Antibody Fv design against a Rhodospirillales nucleotidyl transferase domain protein

The starting design is an antibody Fv modelled with its heavy and light chain loops against a patch of helices, loops and strands. Its target is a polymerase nucleotidyl transferase domain-containing protein from Rhodospirillales, possibly just one domain of it. All structures and binding effects here are inferred by computation, not observed.

Target: MRATVPPDLLDSVVAFFQPQRVILFGSRARGDDGADSDVDLLVVVDDDTPAEKVTLQAGYESRRSYRKAVDVIPVRDSVFRKKRNIVGTLSFSAAHDGVVVYERS

Starting design: VH: QVQLQQSGPELVRPGASVKMSCKASGYTFTKSTIHWVKQRPGQALEWIGMIIPDDGRATLNQKFRGKATLNVDKSSNTAYMQLSSLTSEDSAVYYCARAGSGLDYWGQGTTLTVSS VL: DIQMTQSPASLSASVGETVTITCRASENIRYDLTWYQQKQGKSPQLLVYNADTLDEGVPSRFSGSGSGTQFSLKINSLQPEDFGGYFCQHDDLGRLTFGGGTKLEVK

Binder residues carry H: (heavy) or L: (light), and target residues have no prefix. Numbering is sequential along each chain.

H:T33 and H:I52 pack on helix residue F92, H:I52 and H:D54 rest on loop residue V87, and H:R57 forms a salt bridge with D97. H:K31 makes a backbone hydrogen bond with V87, while H:A99 and H:G100 meet N85. In the light chain, L:Y31 and L:N50 lie against R81, L:D32 pairs with R84, L:L93 packs on A95, and L:R30 pairs with E103 close to the like charge of R21. Each candidate is built on and compared with the baseline, the best design so far.

L:D32E is predicted to be neutral. In CDR-L1, the longer acid keeps the salt bridge with R84 and also reaches R21 on a strand. The added pairing brings no clear gain, perhaps because ordering a longer side chain has a cost, and the aspartate stays.

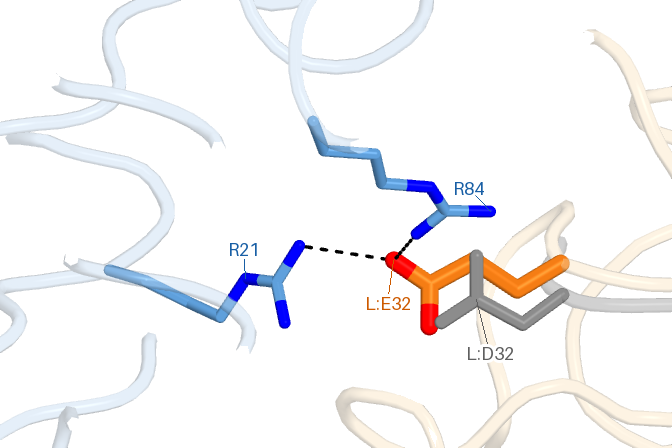
L:D32E near R21 and R84, with the old side chain in gray, the new one in orange and target residues in blue. In every panel, a dashed line is a polar contact in that particular model; the text goes by what most predictions agree on, which may be fewer bonds.

H:I52M/L:R30V/L:G94H is less likely to bind, by the model. It swaps the CDR-H2 isoleucine on V87 and F92 for a more flexible chain, removes the charge paired with E103, and puts a ring where a CDR-L3 glycine only grazed H96. No reliable pose emerges, and the blame cannot be divided.

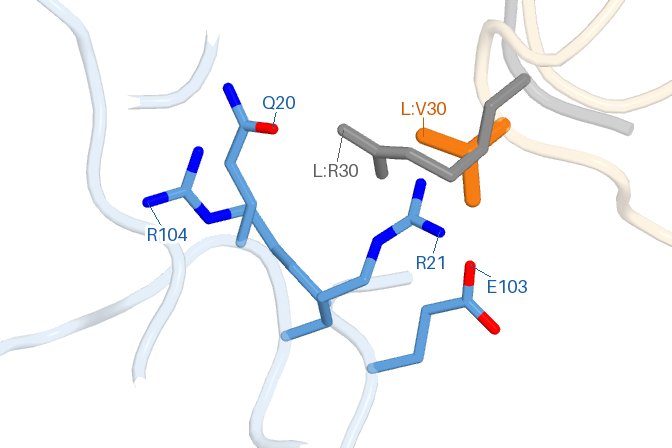
L:R30V with Q20, R21, E103 and R104.

With H:G100P, predicted affinity falls. This CDR-H3 glycine hydrogen bonds to N85 through its backbone. Proline lacks an amide hydrogen and restricts the backbone, either of which could disturb that contact, though the variant's placement is too uncertain to tell.

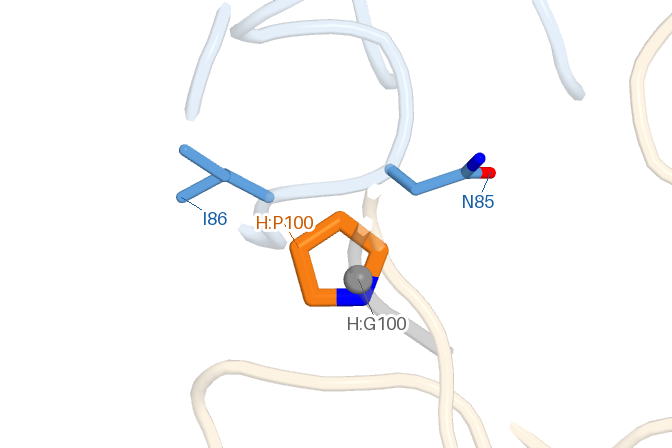
H:G100P beside N85 and I86.

For H:A99S/L:R30S/L:L93I, the predicted effect is negative. The alanine against N85 turns polar, the E103 salt bridge loses its arginine, and the CDR-L3 side chain on A95 now branches closer to the backbone. Without a dependable pose, these effects cannot be separated.

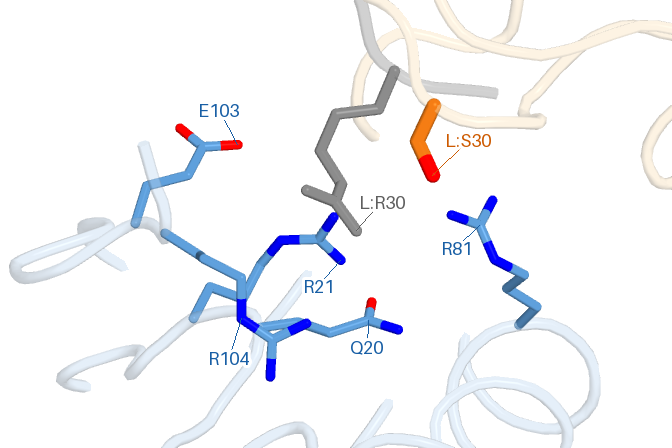
L:R30S with Q20, R21, R81, E103 and R104.

H:S101D/L:L93V is predicted to be beneficial and becomes the baseline. The CDR-H3 serine had no steady partner, whereas aspartate forms a salt bridge with K82 on a positively charged helix. Valine keeps the packing on A95 and adds H96, while H:D54 eases away from V87. Charge pairing and a closer fit are both plausible causes, but neither mutation is tested alone.

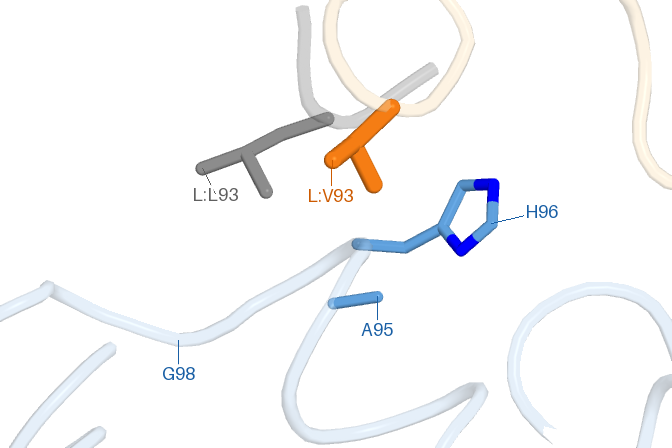
L:L93V with A95, H96 and G98.

H:K31R leaves predicted affinity about level and is not kept. This CDR-H1 position bonds to V87 backbone to backbone, which arginine does just as lysine did. Elsewhere, L:Y31 loses its packing on R81 without an evident net cost.

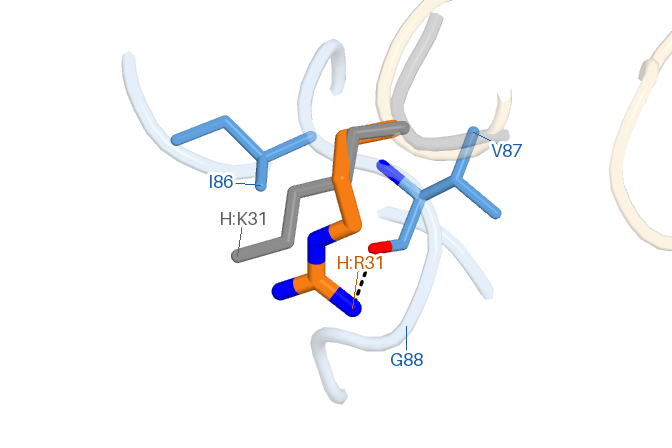
H:K31R next to I86, V87 and G88.

H:T33Y/H:D54Y/L:V93L is predicted to be strongly deleterious. Large rings replace the threonine on F92 and the aspartate at the edge of V87, and the model cannot place the Fv with confidence. Leucine was accommodated at L:93 in the starting design, so crowding by the tyrosines is a reasonable suspicion.

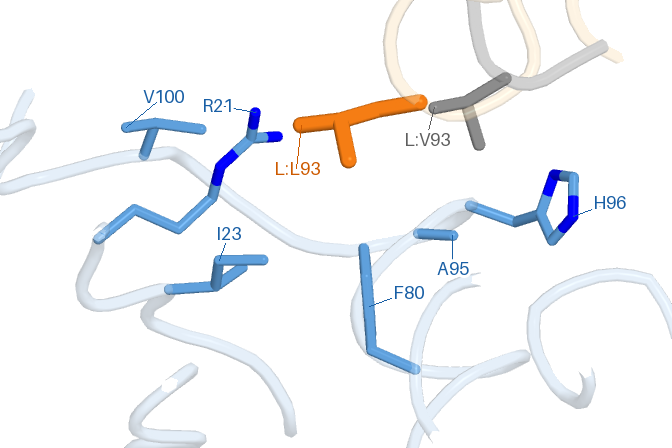
L:V93L among R21, I23, F80, A95, H96 and V100.

With H:D54Q/H:R57L/L:D32Q, predicted affinity falls sharply, and no convincing pose remains. H:D54 only brushed V87, but H:R57 in CDR-H2 paired with D97, and L:D32 with R84. Neutral replacements cannot form those salt bridges, which may account for the loss.

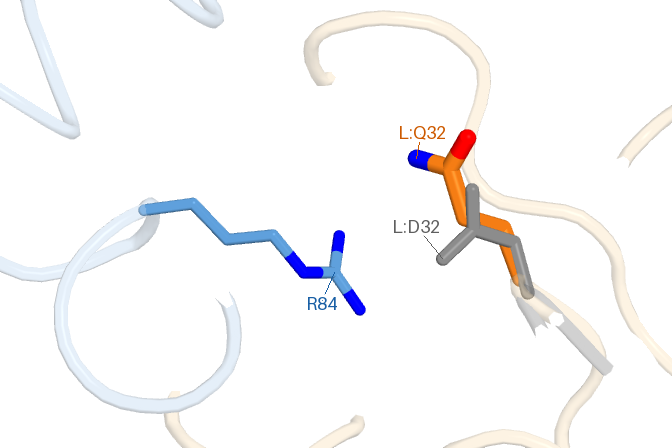
L:D32Q and R84.

H:R57L/L:D32S/L:V93T is much less likely to bind, by the model, and its pose is unresolved. The partners of D97 and R84 again lose their charges. Threonine also keeps valine's shape while bringing a hydroxyl to the packing on A95 and H96, though its separate effect is unknown.

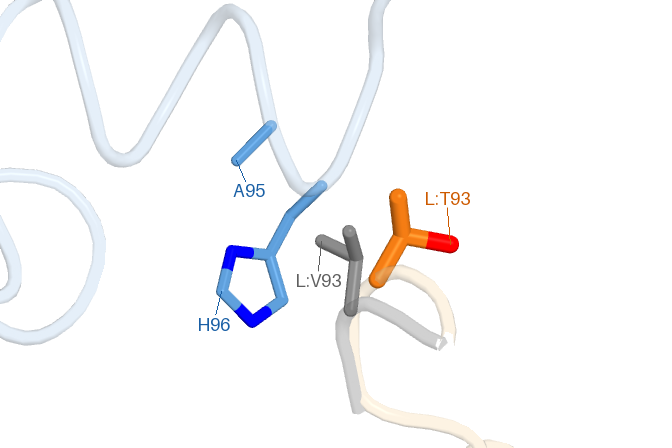
L:V93T near A95 and H96, with the variant laid onto the earlier design's pose.

For L:R30Y, the predicted effect is strongly negative. In this baseline the CDR-L1 arginine hydrogen bonds to Q20, packs on R21 despite their like charges, and pairs with E103. Tyrosine gives up that pairing, and the model finds no trustworthy pose. The arginine's contacts appear to matter in this setting.

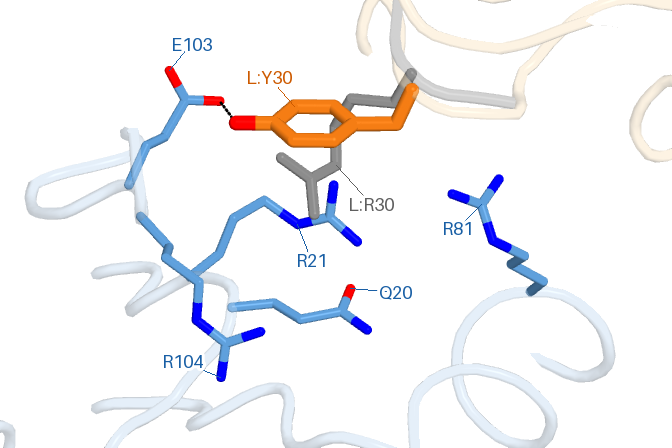
L:R30Y with Q20, R21, R81, E103 and R104.

L:R30Y/L:D91E also lowers predicted affinity greatly. It lengthens a CDR-L3 acid that has no steady target contact here, and the placement stays uncertain. Since the tyrosine alone gives a large drop, this says little about the glutamate except that it offers no rescue.

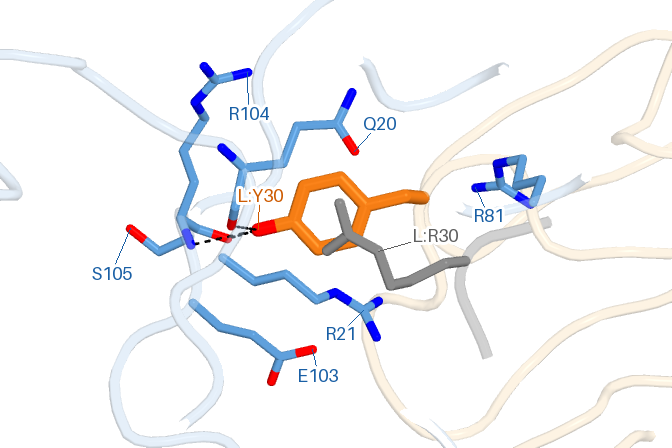
L:R30Y with Q20, R21, R81, E103, R104 and S105.

H:T33Y/L:R30M/L:D32W is predicted to be highly deleterious. It adds bulk against F92 and removes the charges that paired with E103 and R84. Crowding and lost salt bridges could both contribute, but there is no reliable structure to check.

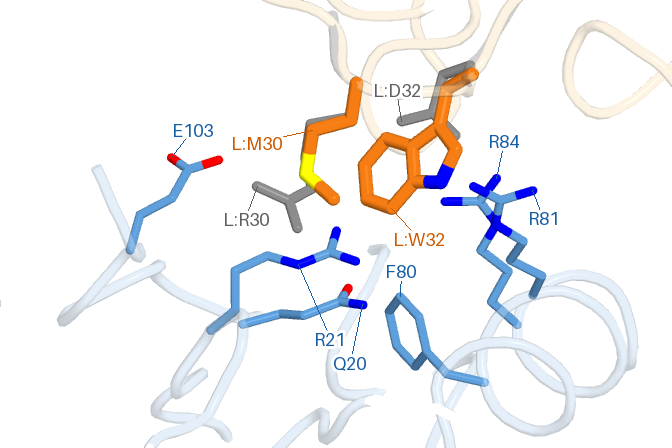
L:R30M/L:D32W near Q20, R21, F80, R81, R84 and E103, with the variant laid onto the earlier design's pose.

With H:I52R/H:R57D/H:A99G, binding becomes far less likely, by the model. A charge replaces the isoleucine on hydrophobic V87 and F92, the partner of D97 becomes an acid that could repel it, and a light touch on N85 is trimmed. The CDR-H2 mutations look the least suitable chemically, although the pose is too doubtful to confirm this.

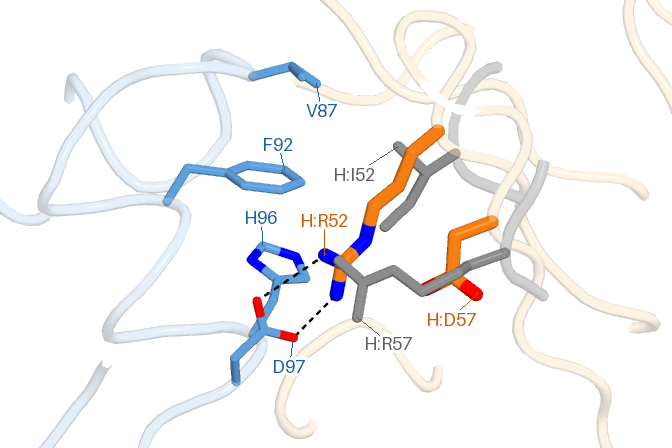
H:I52R/H:R57D with V87, F92, H96 and D97.

H:R57I/H:D101L has a large negative predicted effect and yields no settled pose. Hydrophobic side chains replace the salt bridge partners of D97 and K82. Such groups offer nothing to balance the target's charges, which probably makes them a poor match.

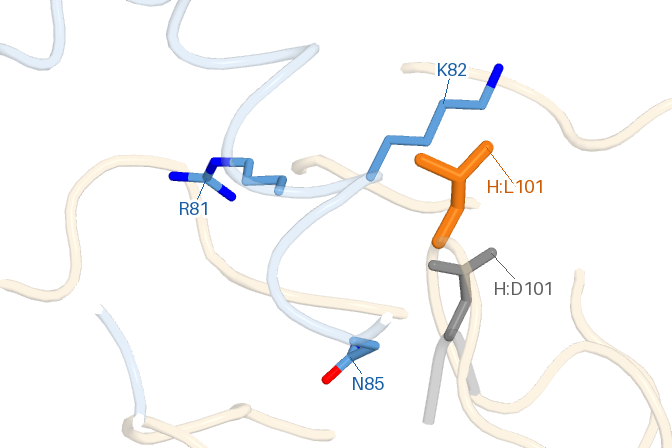
H:D101L beside R81, K82 and N85.

For H:R57G/L:R30Q/L:N50T, predicted affinity drops steeply. The arginines paired with D97 and E103 are both gone, and the CDR-L2 residue on R81 becomes branched. The Fv is not confidently placed. Every H:R57 replacement so far accompanies a large predicted loss, though always alongside other mutations.

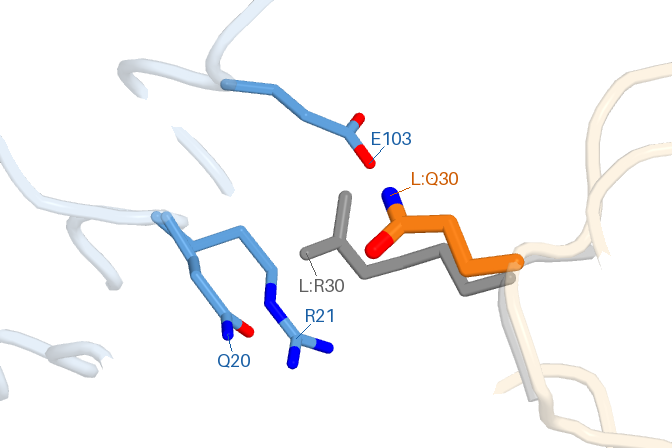
L:R30Q near Q20, R21 and E103, with the variant laid onto the earlier design's pose.

L:Y31E is predicted to be deleterious. The CDR-L1 tyrosine packed on R81, and although glutamate might be expected to pair with that arginine, no dependable pose shows it doing so. The H:K31R candidate lost the same packing without evident harm, so the contacts alone do not explain the result.

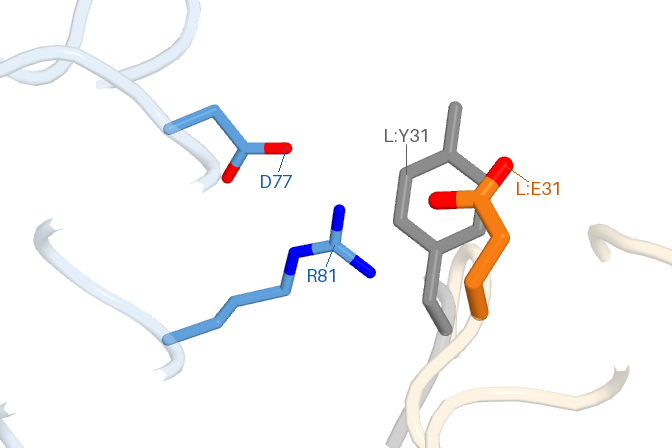
L:Y31E with D77 and R81.

With L:R30Y/L:D52N/L:V93M, predicted affinity rises greatly, and this candidate becomes the baseline. Methionine keeps A95 and trades H96 for I23 and V100, hydrophobic strand residues that suit its long, flexible chain. L:Y30 packs on Q20, giving up the E103 salt bridge but also the like charge beside R21. L:52, in CDR-L2, has no steady contact before or after. The rest of the interface adjusts: H:M50 and H:I52 meet H96, H:D54 replaces H:I52 on V87, and L:Y31 leaves R81.

L:R30Y alone was predicted to be strongly deleterious, so its companions change the outcome. The methionine's new packing is the most visible explanation, but no variant separates it from L:D52N.

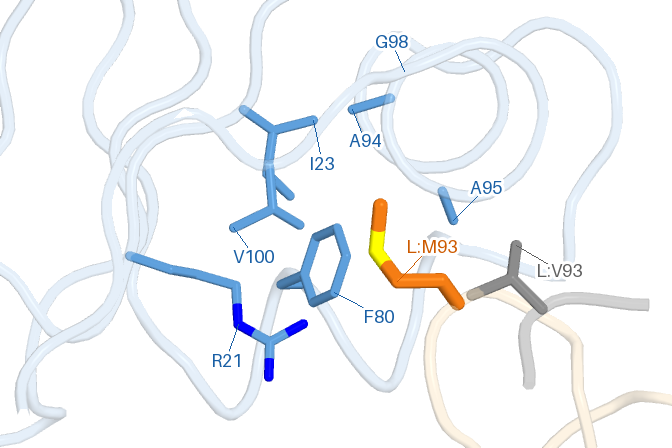
L:V93M among R21, I23, F80, A94, A95, G98 and V100.

L:D91E is predicted to be beneficial and is carried forward. In this baseline, L:D91 already engages R84 through packing, a salt bridge and a backbone hydrogen bond. Glutamate keeps these and adds a hydrogen bond to N85, presumably through its extra reach, while L:M93 also settles against G98. The same mutation offered no rescue when paired with L:R30Y on the previous baseline, where L:D91 had no steady partner.

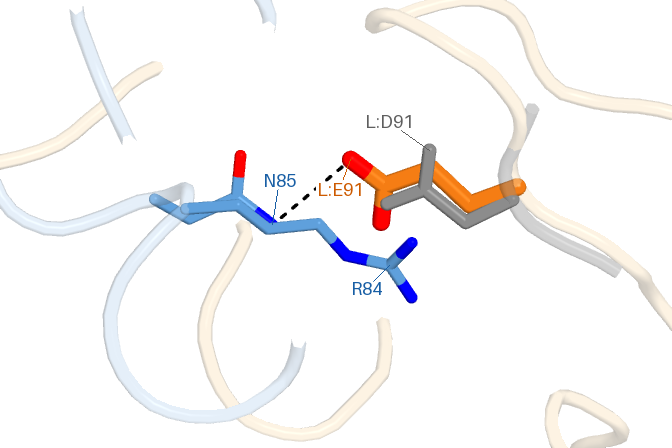
L:D91E with R84 and N85.

The best design overall is H:S101D/L:R30Y/L:D52N/L:D91E/L:L93M. It is predicted to bind far better than the starting design, and its interface is modelled with confidence.

Final design: VH: QVQLQQSGPELVRPGASVKMSCKASGYTFTKSTIHWVKQRPGQALEWIGMIIPDDGRATLNQKFRGKATLNVDKSSNTAYMQLSSLTSEDSAVYYCARAGDGLDYWGQGTTLTVSS VL: DIQMTQSPASLSASVGETVTITCRASENIYYDLTWYQQKQGKSPQLLVYNANTLDEGVPSRFSGSGSGTQFSLKINSLQPEDFGGYFCQHEDMGRLTFGGGTKLEVK

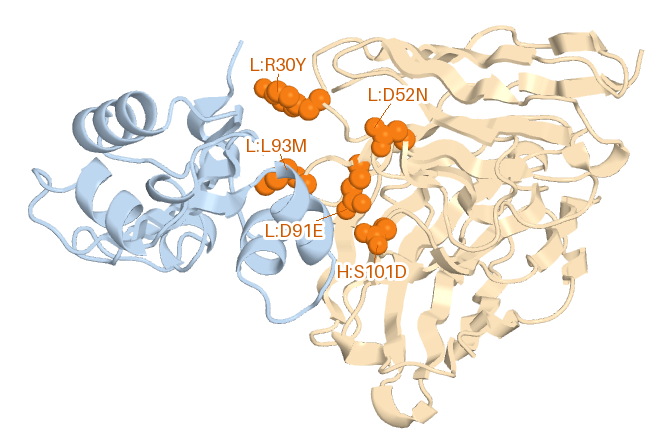
The whole final complex, with the target in pale blue, the binder in pale orange and side chains that differ from the start as orange spheres.

The predictions favor a binder that answers this target's basic residues with acids: glutamate at L:91 for R84 and N85, aspartate at L:32 for R84, and aspartate at H:101 for K82. L:D92 pairs with R21, and L:N50 hydrogen bonds to R81. Opposite the acidic D97, they favor keeping arginine at H:57.

The favored packing uses a long, flexible hydrophobic side chain at L:93, with methionine reaching I23, A95, G98 and V100. H:T33, H:I52 and H:M50 cover F92 and H96 between them. The backbone of H:31 holds V87 with either lysine or arginine, and the small H:A99 rests on N85.

The predictions argue against proline at H:100 and glutamate at L:31, each tested alone. On evidence from combined mutations, they also discourage removing the charge at H:57, H:101 or L:32, and placing a large ring at H:33 or a charge at H:52. At L:30 they favor keeping arginine unless its surroundings change too, since tyrosine is part of a predicted gain only in the company of L:M93 and L:N52.